Mutations in an antibody Fv modelled against KLRG1

The target was killer cell lectin-like receptor subfamily G member 1 (KLRG1) from Archelosauria.

Target sequence (residues cited without a prefix): MGYDGRCYYFSNGTRNWNESLEFCSSLDASLVIIKTKSDLEIINRYKEHFYYWIGLAKGAEGWRWVDGSPFTNDIITLENEAPNLNCGYLNTEKIVTIACESLRRWICIRDVNPTFGPSRAAS

Starting Fv (heavy chain H: and light chain L:, each numbered sequentially): VH: QVQLQQSGPELVRPGVSVKISCKGSGYNFIYYPIHWVKQSHAESLEWIGVILPINLETNYNQKFKDKATMTVDISSSTAYLELARLTSEDSAIYYCARRTVIHPSMAYWGQGTLVTVSS VL: DIVMTQTPKFLLVSAGDKVTITCKASQSVSNSLTWYQQKPGQSPKLLIYYASNRHAGVPDRFTGSGYGTDFTFTISTVQAEDLAVYFCQQNYSDTRTFGGGTKVEIK

Folding the sequences together gives this model.
Amino acid sequence: MGYDGRCYYFSNGTRNWNESLEFCSSLDASLVIIKTKSDLEIINRYKEHFYYWIGLAKGAEGWRWVDGSPFTNDIITLENEAPNLNCGYLNTEKIVTIACESLRRWICIRDVNPTFGPSRAAS
Amino acid sequence: QVQLQQSGPELVRPGVSVKISCKGSGYNFIYYPIHWVKQSHAESLEWIGVILPINLETNYNQKFKDKATMTVDISSSTAYLELARLTSEDSAIYYCARRTVIHPSMAYWGQGTLVTVSS
Amino acid sequence: DIVMTQTPKFLLVSAGDKVTITCKASQSVSNSLTWYQQKPGQSPKLLIYYASNRHAGVPDRFTGSGYGTDFTFTISTVQAEDLAVYFCQQNYSDTRTFGGGTKVEIK
């Protein structure tokens, strides 16, 4: 799925957070990053009622997106923080923290027009 | 530990083809695109292309589209670069490289394969 | 193709000096800009990804900044082992392109 020079992949299957990241890597993509309201609007249009892994995890320096940028509550908020809940998924309105071993659908993003077939990447 | 081990140097005459190998180990080969990079001299790096082992799709730099062919053998975790109809302009070091799981920058590089085309 | 113009081509510096290398893209590459180091006889080594993030194990003296078309790479206090050629590379477009390299030599 392409929009604004970005291509999104919404999984039909489930994996843990690390396996989802590896799947995105296999397509030369990454787990999705939400930096603007436009990013969120695009995602909400296509995710329907399912909950998806996004590229947000807690490390030694706190919550960071997979591109290294720090998480802020400007666009969307975190919910349910607790020890050992180190990965984020997107629900209807918020990012919810959960154990990274949990199984969820995931969203990959890659820049520019893709040359890859989305149906081949579906799992 | 991730390793990319390339085949040894090639000394060839103009007009022949050469096939360079890049064997990946220490990781699940299917999950990581393999890039190929040409280095003609110390200050010249050129991206040749990328191949995705998961679905065998390729993306070539247009400059190399008629020169290079990228393939993989998933069962041996090996990527290949074939260079056709060699000329002296093809003399270079050729690298394979792969990204990390989290970002697309090439964090792991093979040792390079020197190709020398002598007249 | 996105042309990456890297300056300067060559630097001769003393240990302890600050090194600044710039990379200018012919069109926006967002933050999809990488810096590599290549020491003599070695393969390129990743230093900075996404314009400003240090790869694991990269010393603090190496920093990157920028967004869009103008990017800067800095070695705050250069050391003898930093003798290398430094390359920028954009990873925004389908065809990746490198800058022309900057050779850094230490007096």
């Amino acid at each position: 799925m392409g929009y604004d020079g970005r291509c999104y992949y919404f999984s039909n299957g489930t994996r843990n957070w690390n396996e989802s990241l590896e799947f995105c890597s296999s397509l030369d993509a990454s787990l999705v990053i939400i930096k603007t309201k436009s990013d969120l609007e695009i995602i909400n249009r296509y995710k329907e009622h399912f909950y998806y892994w996004i590229g947000l995890a807690k490390g030694a320096e706190g919550w960071r997106w997979v591109d290294g940028s720090p998480f802020t509550n400007d666009i969307i908020t975190l919910e349910n923080e607790a020890p050992n809940l180190n990965c984020g998924y997107l629900n209807t309105e918020k990012i919810v923290t959960i154990a990274c071993e949990s199984l969820r659908r995931w969203i990959c993003i890659r820049d520019v027009n893709p040359t890859f077939g989305p149906s081949r990447a579906a799992s | 530990q991730v390793q990319l081990q390339q085949s040894g140097p090639e000394l060839v005459r103009p007009g022949v083809s050469v096939k360079i190998s890049c064997k990946g180990s220490g990781y699940n080969f299917i999950y990581y695109p393999i890039h190929w990079v040409k280095q003609s001299h110390a200050e010249s790096l050129e991206w040749i292309g990328v191949i995705l082992p998961i679905n065998l799709e390729t993306n070539y730099n247009q400059k190399f589209k008629d020169k290079a062919t990228m393939t993989v053998d998933i069962s041996s975790s090996t990527a290949y670069l074939e260079l056709a109809r060699l000329t002296s302009e093809d003399s270079a070091i050729y690298y394979c490289a792969r990204r990390t799981v989290i970002h697309p920058s090439m964090a792991y590089w093979g040792q390079g394969t020197l190709v020398t085309v002598s007249s | 193709d996105i042309v990456m113009t890297q300056t300067p081509k060559f630097l001769l510096v003393s240990a302890g000096d600050k090194v600044t290398i710039t990379c200018k893209a012919s069109q926006s590459v967002s933050n999809s800009l990488t810096w590599y180091q290549q020491k003599p006889g070695q393969s390129p080594k990743l230093l900075i990804y996404y314009a400003s993030n240090r790869h694991a194990g990269v010393p603090d003296r190496f920093t990157g900044s920028g967004y869009g078309t103008d990017f800067t790479f800095t070695i705050s206090t250069v050391q003898a082992e930093d003798l290398a050629v430094y390359f920028c590379q954009q990873n925004y477009s389908d065809t990746r392109t490198f800058g022309g390299g900057t050779k850094v030599e230490i007096k």

Nothing was measured in the laboratory, and every structure and outcome described here was a computational prediction.

The first candidate carried H:Y32W in CDR-H1 and was predicted to recognize the target far less well than the starting design, which remained the incumbent. The tyrosine had only grazed E22 and S25 on a target helix, yet with tryptophan no reliable binding pose emerged. The larger ring may have been hard to accommodate, although such light contacts did not account for so large a loss.

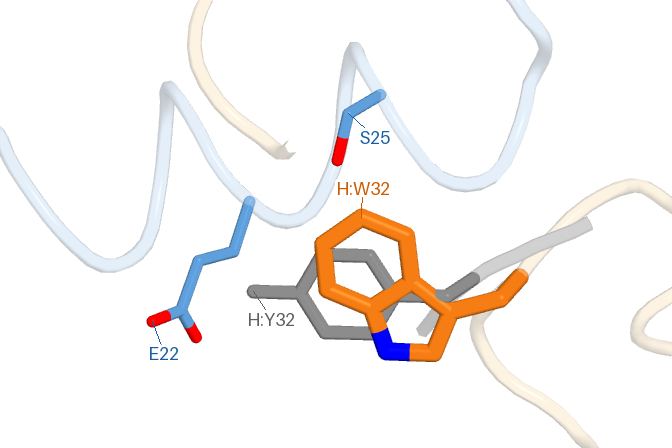
H:Y32W beside target E22 and S25, with the old side chain in gray, the new one in orange and target residues in blue. Only one of the repeated predictions is pictured each time, with dashes for its possible hydrogen bonds; some don't hold up in repeat predictions, and the text doesn't count them.

Modelling suggested that H:E57F, in CDR-H2, greatly loosened binding relative to the incumbent. The glutamate had formed a salt bridge with R120, near the end of the target chain, and the mutant could not be placed with confidence. An uncharged aromatic ring was probably a poor substitute for a carboxylate facing a basic residue.

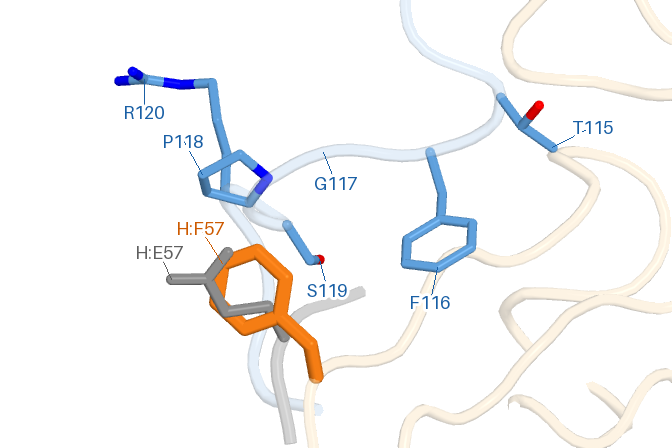
H:E57F with the target segment from T115 to R120.

The L:N53S candidate, altered in CDR-L2, performed worse than the incumbent in the prediction. Serine kept the hydrogen bond that asparagine had made to the backbone of D67 in a target loop, but elsewhere the salt bridge between H:E57 and R120 disappeared. The local contacts offered no clear reason for the decline, and the asparagine was retained.

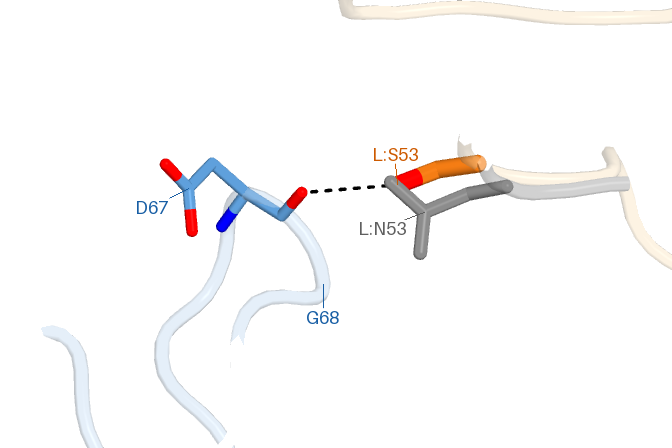
L:N53S near target D67 and G68.

With L:R96N in CDR-L3, predicted binding was weaker than for the incumbent. The arginine had formed a salt bridge with D28, a target loop residue that also paired with H:R99. The asparagine candidate gave no dependable pose, plausibly because a short, neutral amide offered neither the reach nor the charge to engage this aspartate.

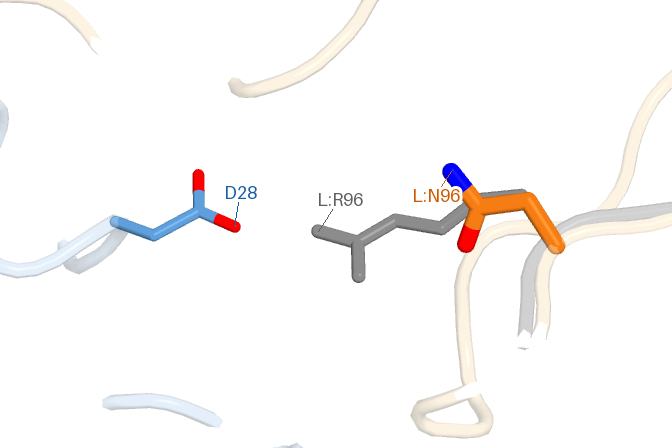
L:R96N and target D28.

Recognition was also predicted to deteriorate with H:N55F in CDR-H2. The asparagine had made only glancing contact with L27 and R120, and the phenylalanine left the position of the Fv uncertain. The nearby leucine evidently did not make this a useful hydrophobic site, perhaps because the loop favored a small, polar residue.

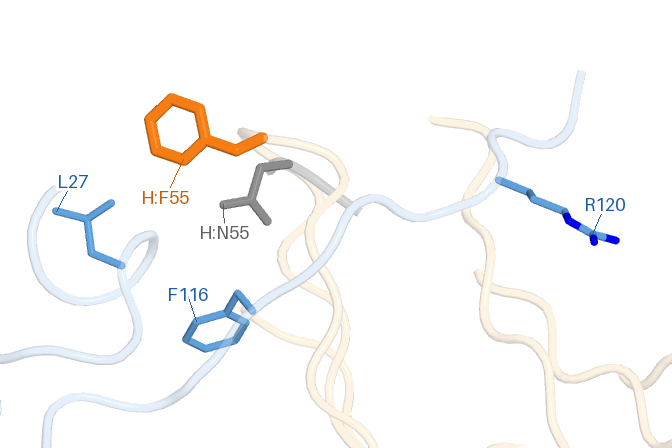
H:N55F with target L27, F116 and R120.

The model indicated that H:Y32Q made binding much looser than the incumbent's. Like tryptophan, glutamine yielded no convincing complex in place of the tyrosine that brushed E22 and S25. Since both a larger aromatic and a slimmer polar residue fared badly, the particular shape of tyrosine appeared to matter, possibly in supporting the surrounding loops.

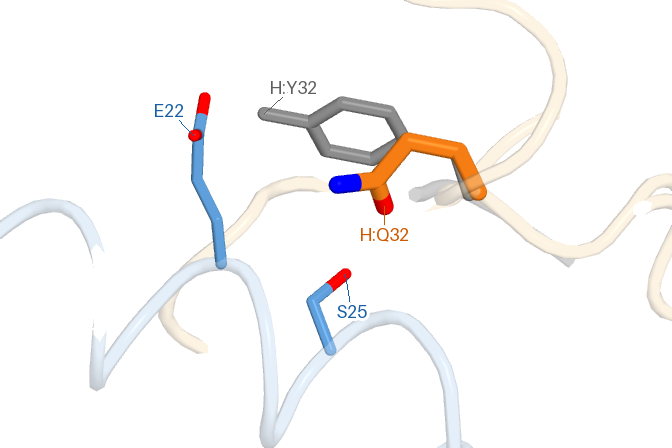
H:Y32Q, laid onto the earlier design's pose, beside target E22 and S25.

The L:S93N candidate, in CDR-L3, was computed to perform on a par with the incumbent and was not adopted. A marginal contact with V112 gave way to an equally marginal one with N113. The salt bridge between H:E57 and R120 was again lost, this time without evident cost, suggesting that this particular pairing was dispensable.

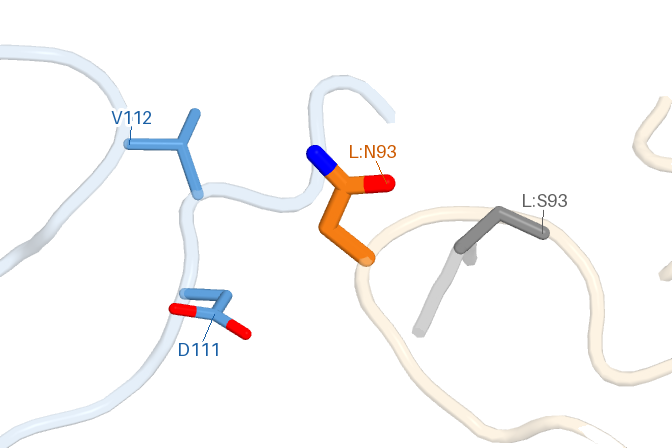
L:S93N near target D111 and V112.

With H:I54L in CDR-H2, modelled binding was far weaker than for the incumbent. The isoleucine had rested against S26 on the target helix, whereas the leucine candidate had no trustworthy pose. The two residues share size and hydrophobicity, so the result pointed to a need for isoleucine's branching close to the backbone.

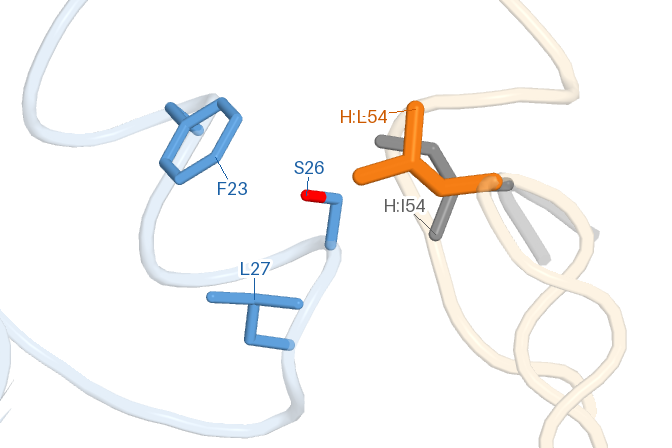
H:I54L with target F23, S26 and L27.

Recognition was expected to deteriorate sharply with H:P33I in CDR-H1. The proline had lain against D28, and no well-defined complex was obtained after its replacement. Isoleucine may have crowded the aspartate or removed a backbone constraint that held the loop in shape. The starting design was still the incumbent.

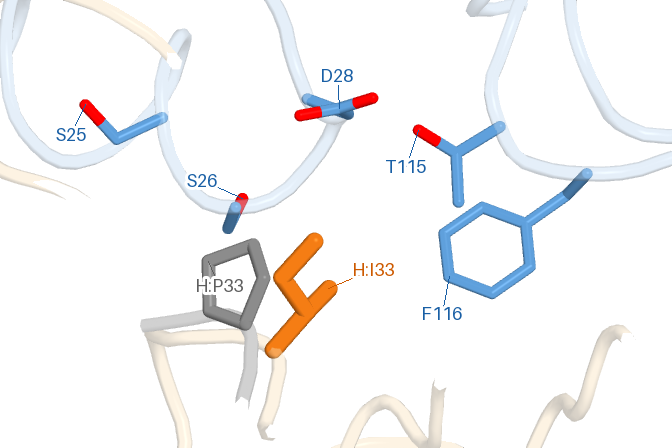
H:P33I with target S25, S26, D28, T115 and F116.

The modelled complex suggested that H:P104R, in CDR-H3, tightened binding, and this candidate became the incumbent. Proline had scarcely reached D28, but arginine packed against it and formed a salt bridge, joining H:R99 and L:R96 around the same carboxylate. The added charge complementarity was the likely source of the gain, which came despite loss of the pairing between H:E57 and R120.

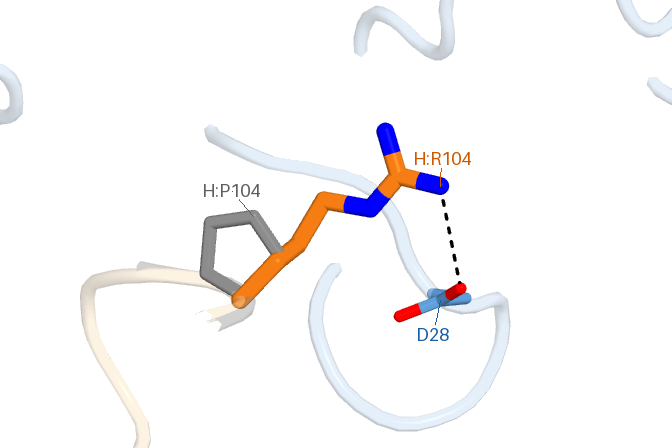
H:P104R and target D28.

Built on H:P104R, the L:S93G candidate performed better than the incumbent in the prediction and replaced it. Where serine had grazed V112, glycine lay lightly along D111, V112 and N113. The more substantial changes were in the heavy chain: H:Y32 gained a hydrogen bond to E22, and H:Y31 settled against S26 while losing its hydrogen bond to R15. Removing the side chain may have freed CDR-L3 and let the whole Fv seat slightly differently.

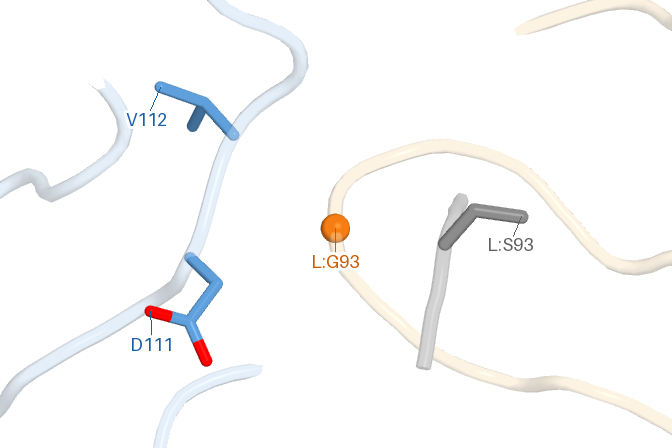
L:S93G near target D111 and V112.

With H:T58N added in CDR-H2, predicted binding was about the same, and the incumbent was kept. Neither threonine nor asparagine made persistent contact with the target. The hydrogen bond from H:Y31 to R15 returned without apparent benefit, which implied that it contributed little.

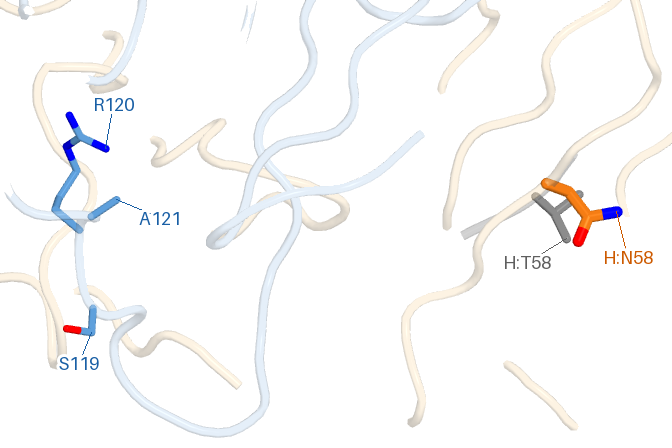
H:T58N with target S119, R120 and A121.

Recognition was predicted to decline with L:G93H, and the glycine was retained. Histidine packed against N113, a fuller contact than glycine's light touch on the D111 to N113 stretch, but the hydrogen bond between H:Y32 and E22 was lost. Together with the serine and asparagine results, this suggested that flexibility or lack of bulk here was worth more than direct contact.

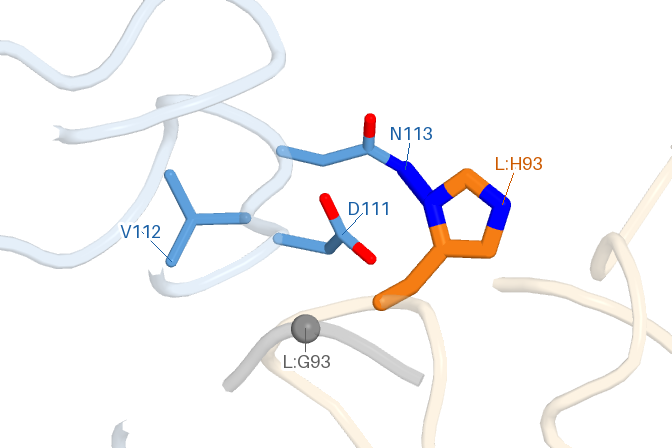
L:G93H with target D111, V112 and N113.

Modelling indicated that H:I102V, in CDR-H3, left binding essentially unchanged, so it was not carried forward. Both side chains packed against V66 in a target loop. Valine is also hydrophobic and branched near the backbone, and the extra carbon of isoleucine seemed unnecessary for this contact.

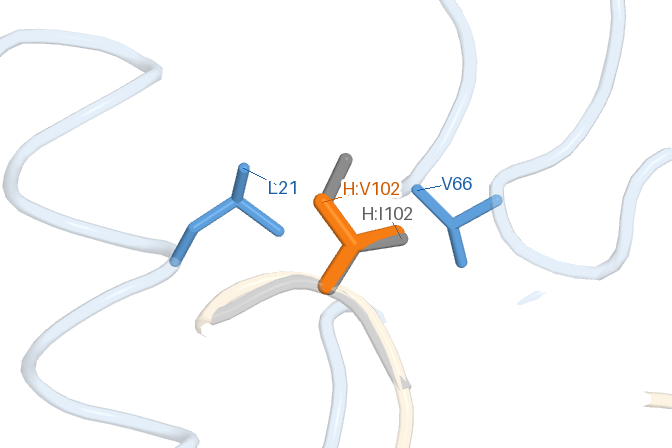
H:I102V with target L21 and V66.

The best design combined H:P104R and L:S93G. It was predicted to bind far better than the starting Fv, with a confidently modelled interface.

Final Fv: VH: QVQLQQSGPELVRPGVSVKISCKGSGYNFIYYPIHWVKQSHAESLEWIGVILPINLETNYNQKFKDKATMTVDISSSTAYLELARLTSEDSAIYYCARRTVIHRSMAYWGQGTLVTVSS VL: DIVMTQTPKFLLVSAGDKVTITCKASQSVSNSLTWYQQKPGQSPKLLIYYASNRHAGVPDRFTGSGYGTDFTFTISTVQAEDLAVYFCQQNYGDTRTFGGGTKVEIK

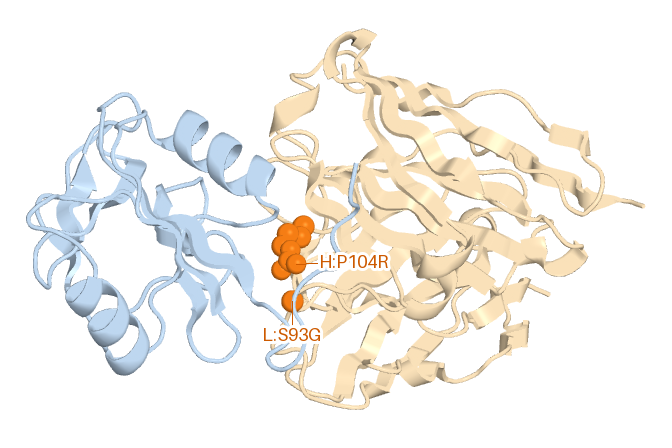
The whole final complex, with the target in pale blue, the binder in pale orange and side chains that differ from the start as orange spheres.

Overall, the predictions favored a binder that surrounded target D28 with long, positively charged side chains. H:R99, H:R104 and L:R96 all formed salt bridges to it, with H:P33 and H:L52 packed alongside. The adjoining helical surface, from L21 to L27, suited closely fitted aromatic and aliphatic residues. H:Y31 lay on E22 and S26 and made hydrogen bonds through its backbone to S25 and S26, H:Y32 hydrogen-bonded to E22, H:I54 rested on S26, and H:V101 covered L21 and E22.

Around this core, target V66 accepted either isoleucine or valine at H:102, while D67 was met by L:Y50 and by hydrogen bonds from L:N31 and L:N53, the latter preferred over serine. The R110 to N113 stretch was engaged by L:Y92, L:D94 and H:E57, and was best served by glycine at L:93. The glutamate at H:57 was paired with R110 in the final model, so its charge may have mattered more than its original partner, R120.

The predictions disfavored removing the charge at L:R96, placing phenylalanine at H:57 or H:55, and introducing histidine at L:93. They also argued strongly against the replacements tried at H:Y32, H:P33 and H:I54, where even a light contact or a seemingly conservative exchange was no assurance that a residue could be changed.